Designing a minibinder against a DUF4145 domain-containing protein

The target is a DUF4145 domain-containing protein, modelled with this sequence: MLVKAKYSDWGNAYVNVSVTDICPNCGRGIEPIVKDTSFYKDDSSHILFLTLFCNACKHAWVDSFDYDSDYASAWPKHWHQYREIPTDLPKELQSLSAQGTRTYIQAIQAEIDGYDTLVGIGLRKALEFFLKDFLILTNPDNKEDIQEKQLGKVITNYIQEPSLLSLARATTWLGNDETHYVRKHTDQDLQDLKKFLKATIRFLEYQLTIIDAHEFVNRPKKS

The starting minibinder is: GKEKEKLYKELMKEFEELKEKFEELLKEINEGPTDELVADAFFVGETVKAVYQEFYKNGLPLTFKEKKAFFDLYDEIRKVVREGLEELKQ

The predicted pose of the binder on its target:
Amino acid sequence: MLVKAKYSDWGNAYVNVSVTDICPNCGRGIEPIVKDTSFYKDDSSHILFLTLFCNACKHAWVDSFDYDSDYASAWPKHWHQYREIPTDLPKELQSLSAQGTRTYIQAIQAEIDGYDTLVGIGLRKALEFFLKDFLILTNPDNKEDIQEKQLGKVITNYIQEPSLLSLARATTWLGNDETHYVRKHTDQDLQDLKKFLKATIRFLEYQLTIIDAHEFVNRPKKS
Amino acid sequence: GKEKEKLYKELMKEFEELKEKFEELLKEINEGPTDELVADAFFVGETVKAVYQEFYKNGLPLTFKEKKAFFDLYDEIRKVVREGLEELKQ
Repeated sequence: MLVKAKYSDWGNAYVNVSVTDICPNCGRGIEPIVKDTSFYKDDSSHILFLTLFCNACKHAWVDSFDYDSDYASAWPKHWHQYREIPTDLPKELQSLSAQGTRTYIQAIQAEIDGYDTLVGIGLRKALEFFLKDFLILTNPDNKEDIQEKQLGKVITNYIQEPSLLSLARATTWLGNDETHYVRKHTDQDLQDLKKFLKATIRFLEYQLTIIDAHEFVNRPKKS
Repeated sequence: GKEKEKLYKELMKEFEELKEKFEELLKEINEGPTDELVADAFFVGETVKAVYQEFYKNGLPLTFKEKKAFFDLYDEIRKVVREGLEELKQ
């Protein structure tokens, strides 16, 4: 978010600074208070240092920003809100589905940010990426069909394993009107989704391991 | 090097695609927000952050105007998500 900070240079008395809207200590959505501004300047650099304060948890921190006098503005070198969220996703699944992995991590980020209504949607989208990317791996001649079809139809047409079929149907709500109107934004729906998603992830990990084992035993090596 | 220049162009192309995707979502949200549309906008915003961070991870410098473009897009997206979620509470 943009805040004004007092900083005088040749043409400006204030600078617009792009600061975090999330406290790095408590995780709440905030408008940081600028307590102090200092700087470093040489022939190639003009850097502002802002002391920022969270009124919610009383935490203070310093961030650094590249200053541009032409716009009377400053932006950080790196995204100060960005952090790598640890994930329990198997490495093989992450390699298979970059989009599924990204969406899964973003659903966790939505939960951390307090956007509870978005978490279930994010997890369902992650599941769709994981399942479709797996089915494309195992059915490469059908890639366009798998990408274009609704997940429910893809599940029906391409999943032969009874356990995966049951898990995929449970998570995608094939044909259940009661679930459709009753379960939007409920805690039980999210708990069930997380449960079935975890089981699906474990099953996909197992299947990817089988594929790796098949490739391992078929490679040209002395034994 | 040549690999860094290729990656720079690919990341900038991804940024422009995210900007276009958000513009399409914004039109739909303005006609009537839904949980799905607002979630899609949120995920576009988080992807903007991820693309920006890839420049720093790979030592790819950004101009000031490019930095401004990323943060301006993200700030607009977050405003739309917050307003959309508030409207959906009603």

Every structure and every change in binding described here comes from computation rather than measurement.

Round 1 makes E36→Y in the binder's helix 2 and L85→G in helix 3. Together, they are predicted to strongly disfavor binding relative to the starting design, our first reference. E36 had a salt bridge to target K125, and L85 rested against target Y115 and L118. The variant cannot be placed reliably, so lost charge, lost packing and glycine's tendency to loosen helices all remain possible causes.

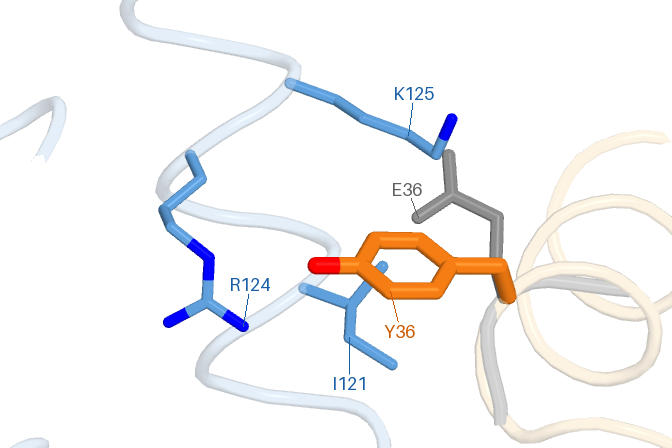
E36→Y laid onto the earlier pose, with the old side chain gray, the new one orange, and target I121, R124 and K125 blue. Each close-up shows one of several predicted models, with close polar atoms joined by dashes; the text goes by what most predictions agree on, which may be fewer bonds.

Round 2 tries D75→Y in helix 3, and the binder is predicted to be tighter than the reference. Aspartate touched target M1 and hydrogen-bonded to its backbone, whereas tyrosine lies against target V19 and T20. Farther away, binder Y52 and Y56 pick up target H80, so the gain may not be purely local. This design becomes the reference.

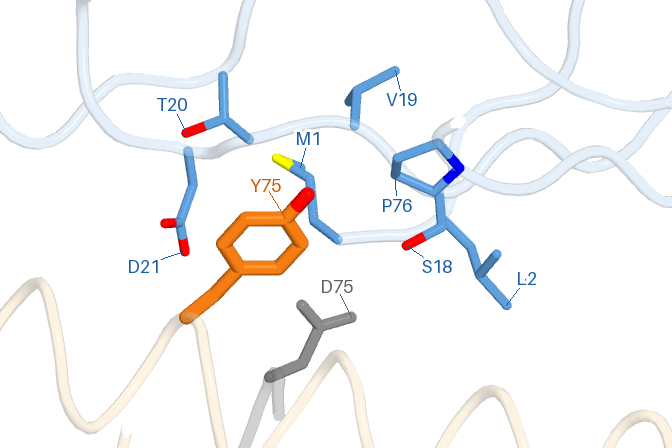
D75→Y with target M1, V19 and T20.

Round 3 puts E36→R into helix 2. The binder bearing it is predicted to underperform the reference. There, E36 pairs with the target's positively charged R124 and K125, while arginine only grazes target I121 and T179. Reversing the charge probably turns attraction into repulsion.

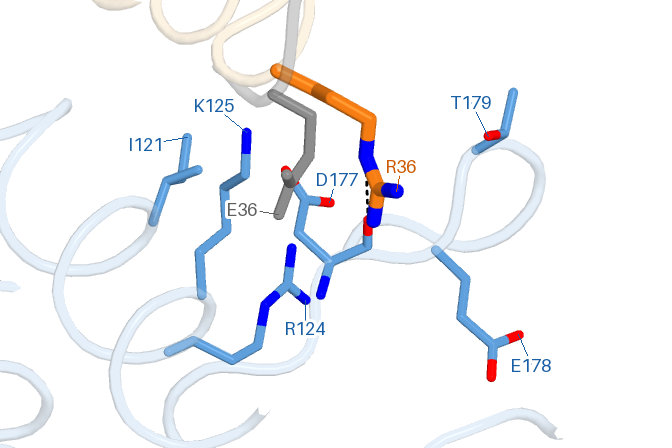
E36→R with target I121, R124, K125 and T179.

Round 4 tests E46→R in helix 2. This variant is predicted to bind far worse. E46 sits against target Q106 and near the like-charged target D113, so a positive side chain might seem a natural fit. Yet no dependable binding arrangement emerges, and the contacts leave the loss unexplained.

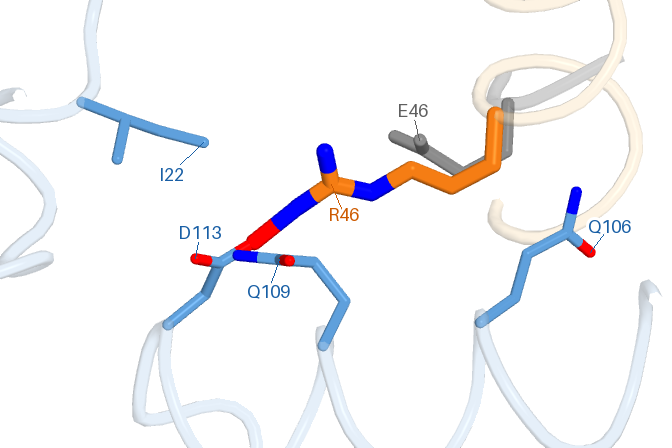
E46→R with target Q106 and D113.

Round 5 combines F43→L in helix 2 with L85→A in helix 3. In the model, the pair appears to disfavor binding heavily. Leucine keeps the ring's contacts with target Q106 and K125 but loses G122, and alanine keeps target Y115 but loses L118. Binder V38 and A39 now reach that leucine, but the smaller side chains probably leave the interface less well filled. Neither substitution can be blamed alone.

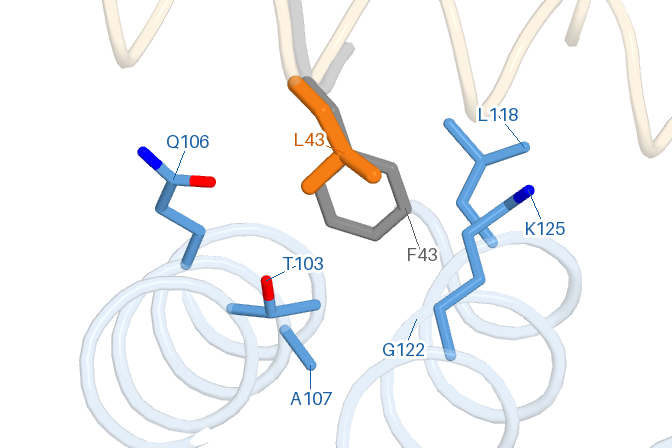
F43→L with target Q106, G122 and K125.

Round 6 introduces L62→F in a loop and K67→F in helix 3. The prediction is a looser binder than the reference. Position 62 has no lasting contact either way. K67 lay along target W75 and formed a salt bridge with target D68; phenylalanine meets target S18 and P76 instead, and binder F71 also loses W75. That trade may account for the decline.

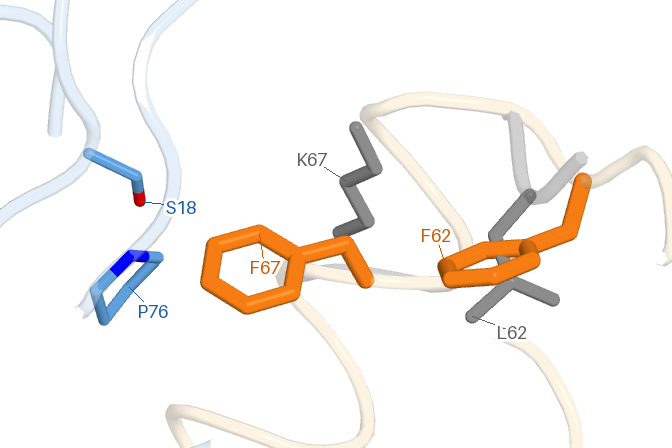
K67→F and L62→F with target S18 and P76, the old binder laid onto the new pose.

Round 7 makes K79→I and L85→V, both in helix 3. The binder bearing them is expected to perform like the reference, which stays in place. Position 79 has no consistent target partner, and valine keeps leucine's contacts with target Y115 and L118, suggesting that a somewhat smaller hydrophobic residue can serve here.

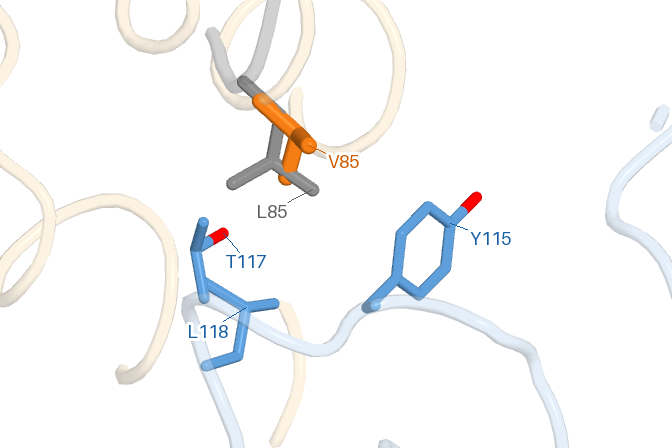
L85→V with target Y115 and L118, the old binder laid onto the new pose.

Round 8 pairs F71→Y with R82→I in helix 3. The variant binds the target worse in the model. F71 nestled against target W75, P76 and W79, but tyrosine retains only P76, perhaps because its hydroxyl fits this largely nonpolar patch poorly. Position 82 moves from brushing target I22 and G29 to resting on G27, and may also contribute.

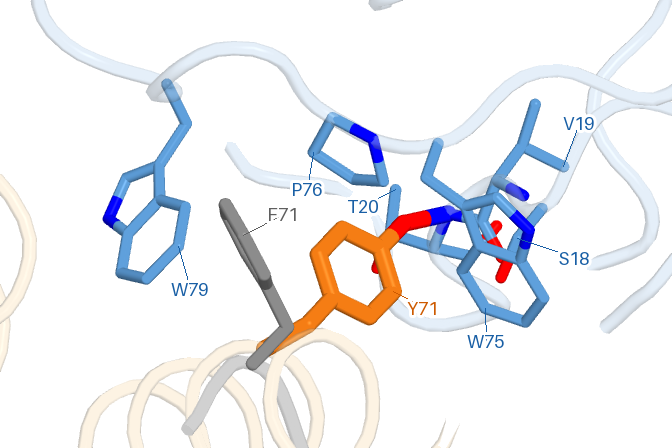
F71→Y with target W75, P76 and W79.

Round 9 brings F43→Y in helix 2 and R78→L in helix 3. Taken together, they are predicted to disfavor binding. Tyrosine gains target A107 and a hydrogen bond to the target's L118 backbone, but leaves K125. Leucine gives up R78's salt bridge to target D113 and scarcely reaches target Y115. The new contacts apparently fail to cover the losses.

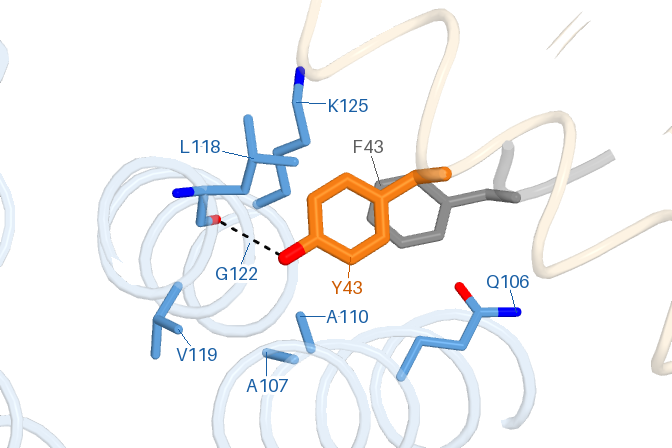
F43→Y with target Q106, A107, L118 and K125.

Round 10 tries E36→D in helix 2, and the computed binding is weaker than the reference's. Aspartate keeps the charge but loses the salt bridges to target R124 and K125, only skimming I121 and R124. With a side chain just one carbon shorter, this suggests that reach matters as well as charge.

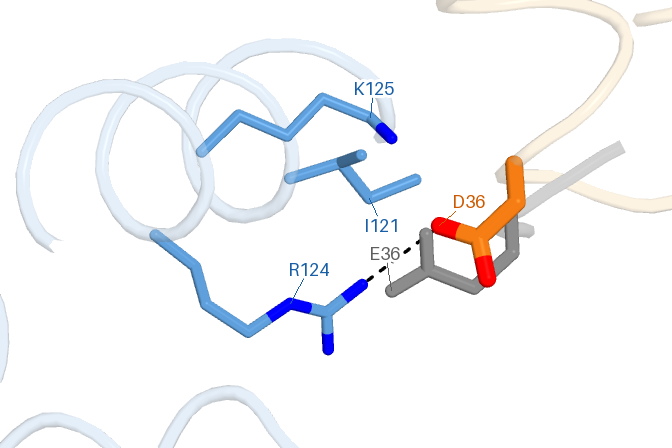
E36→D with target I121, R124 and K125.

Round 11 places Y56→D near the end of helix 2. The binder bearing it is predicted to fall short of the reference. Tyrosine leaned on target H80, while aspartate finds no stable partner, and binder Y52 loses H80 too. The neighboring tyrosines may hold that histidine jointly.

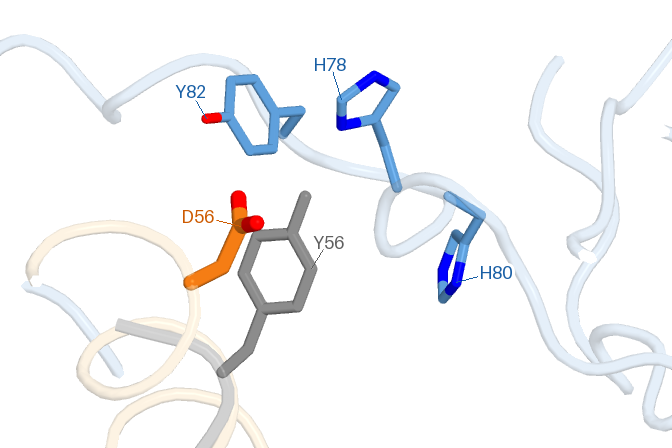
Y56→D with target H78, H80 and Y82.

Round 12 makes Y52→E, one turn earlier in helix 2. This variant is expected to bind worse. Y52 touched target W79 and H80 and hydrogen-bonded to the latter. Glutamate keeps only W79, and binder Y56 also lets go of H80. A broad ring seems to suit this aromatic surface better than a carboxylate does.

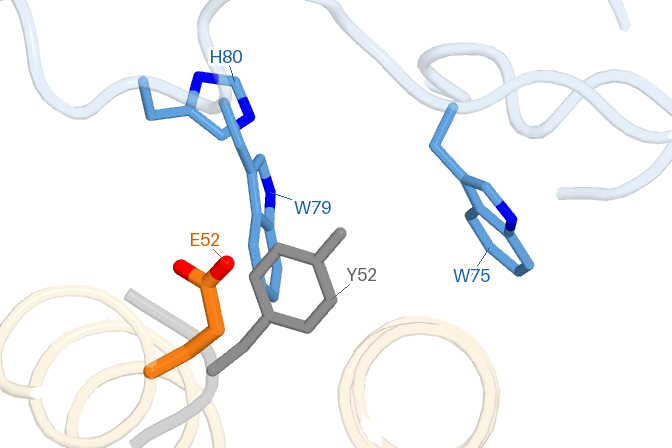
Y52→E with target W79 and H80.

Round 13 combines F43→Q in helix 2 with L85→E in helix 3. Jointly, they are predicted to weaken binding greatly. The model cannot position this variant with confidence. F43 had covered target Q106, G122 and K125, and L85 had covered target Y115 and L118. Polar replacements are costly to take out of water, a plausible problem at either site.

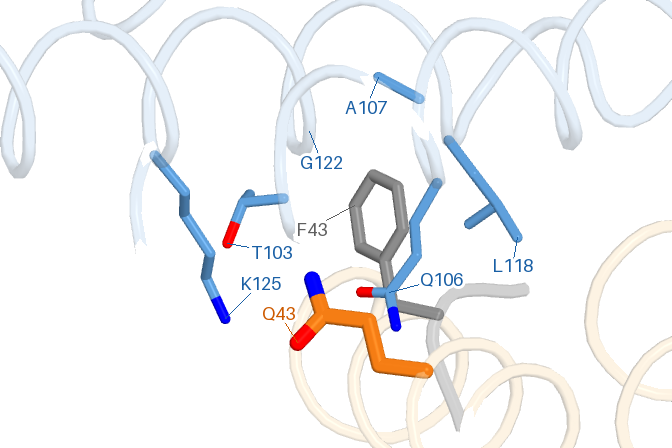
F43→Q with target Q106, G122 and K125.

Round 14 introduces A50→E and V51→A in helix 2. The binder is predicted to be tighter than the reference. Neither original residue had a persistent target contact, and A51 still has none. E50, however, forms a salt bridge with target R102 and a hydrogen bond with target Q106. Binder Q53 also bonds to the target's Q81 backbone, and binder K57 meets target Y82. E50 offers a plausible explanation, though it is not tested alone. Both substitutions join Y75 in the new reference.

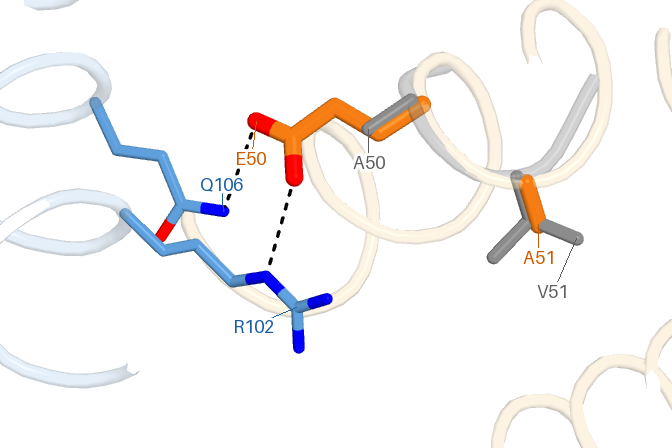
A50→E and V51→A with target R102 and Q106.

Round 15 makes F55→L in helix 2 and Y75→D in helix 3. The binder bearing them is predicted to roughly match the reference, which is retained. Position 55 has no regular target contact. D75 trades target V19 and T20 for its old bond to the M1 backbone, close to the target's like-charged D21. Tyrosine's earlier advantage may therefore depend on the surrounding design, or F55→L may offset its loss.

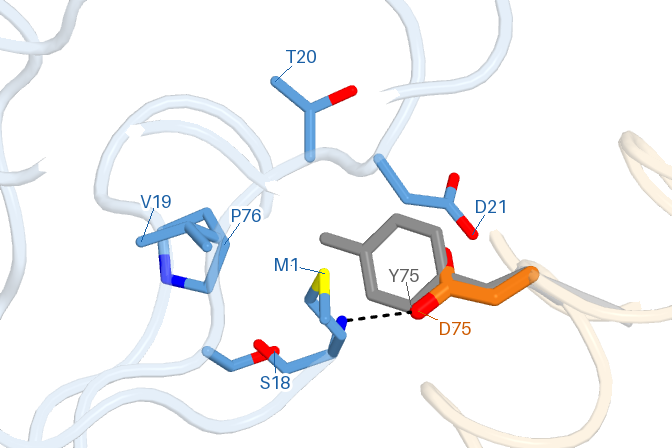
Y75→D with target M1, V19, T20 and D21.

Round 16 tests F42→W in helix 2 and Y74→W in helix 3. The variant binds far worse in the model. W42 keeps target A110, Y115 and L118 but loses Q109, while position 74 still touches target W79. Binder K57 also leaves target Y82. These modest changes hardly explain so large a drop, though either bulkier ring could fit poorly.

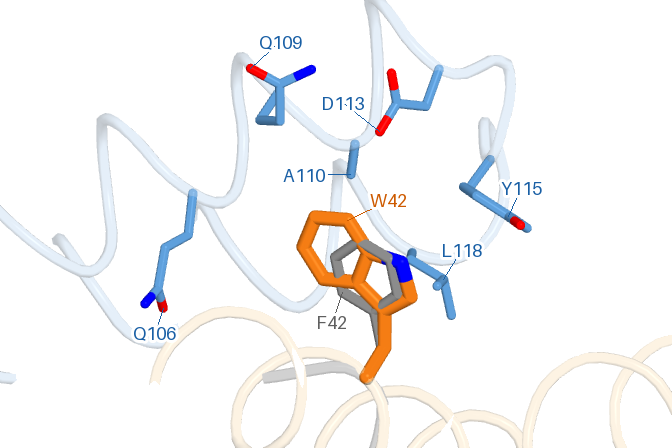
F42→W with target Q109, A110, Y115 and L118.

Round 17 tries F42→L in helix 2. Taken on its own, it is predicted to strongly disfavor binding. Phenylalanine spanned target Q109, A110, Y115 and L118, but leucine reaches only Y115. Binder R78 also swaps its salt bridge to target D113 for a hydrogen bond to Y115. Hydrophobicity alone seems insufficient without the ring's size and shape.

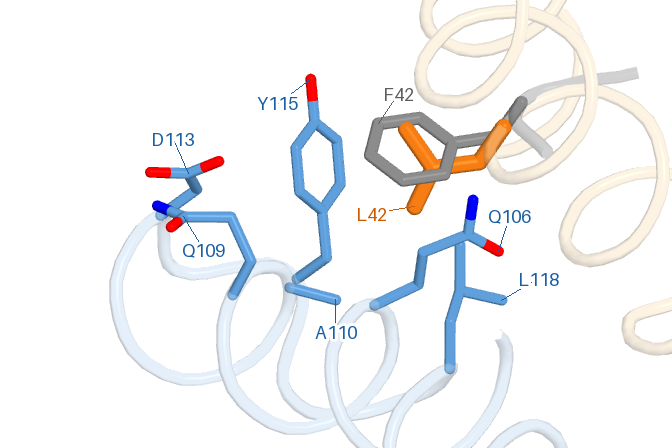
F42→L with target Q109, A110, Y115 and L118.

The best design is the one from round 14, carrying A50→E, V51→A and D75→Y. It is predicted to bind far better than the start, with a confidently modelled interface.

Its sequence is: GKEKEKLYKELMKEFEELKEKFEELLKEINEGPTDELVADAFFVGETVKEAYQEFYKNGLPLTFKEKKAFFDLYYEIRKVVREGLEELKQ

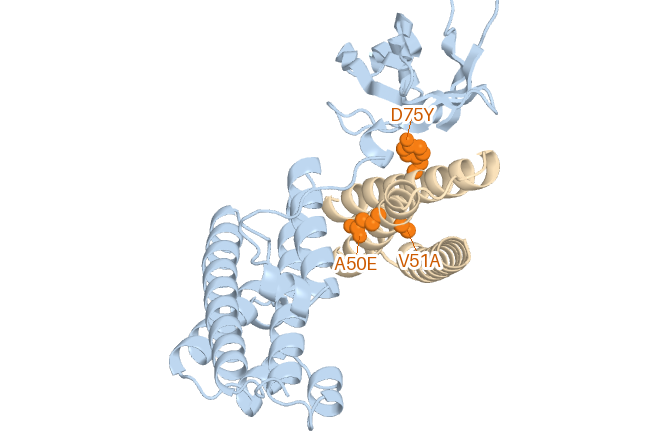
The whole final complex, with the target pale blue, the binder pale orange, and side chains that differ from the start as orange spheres.

The predictions favor a binder that presents closely fitted nonpolar side chains along helices 2 and 3. The clearest case is phenylalanine at 42, against target Q109, A110, Y115 and L118. Paired substitutions also point to phenylalanine at 43 and 71, and leucine or valine at 85. Tyrosines at 52 and 56 suit target H80, while tyrosine at 75 helps in at least one setting.

Around that packing, the predictions favor glutamate at 36 for target R124 and K125, and keeping glutamate at 46. Less directly, they support glutamate at 50 for target R102 and Q106, lysine at 67 for target D68, and arginine at 78 for target D113. They argue against reversing the charge at 36 or 46, shortening E36, placing acids at 52 or 56, shrinking F42, and enlarging 42 and 74 together.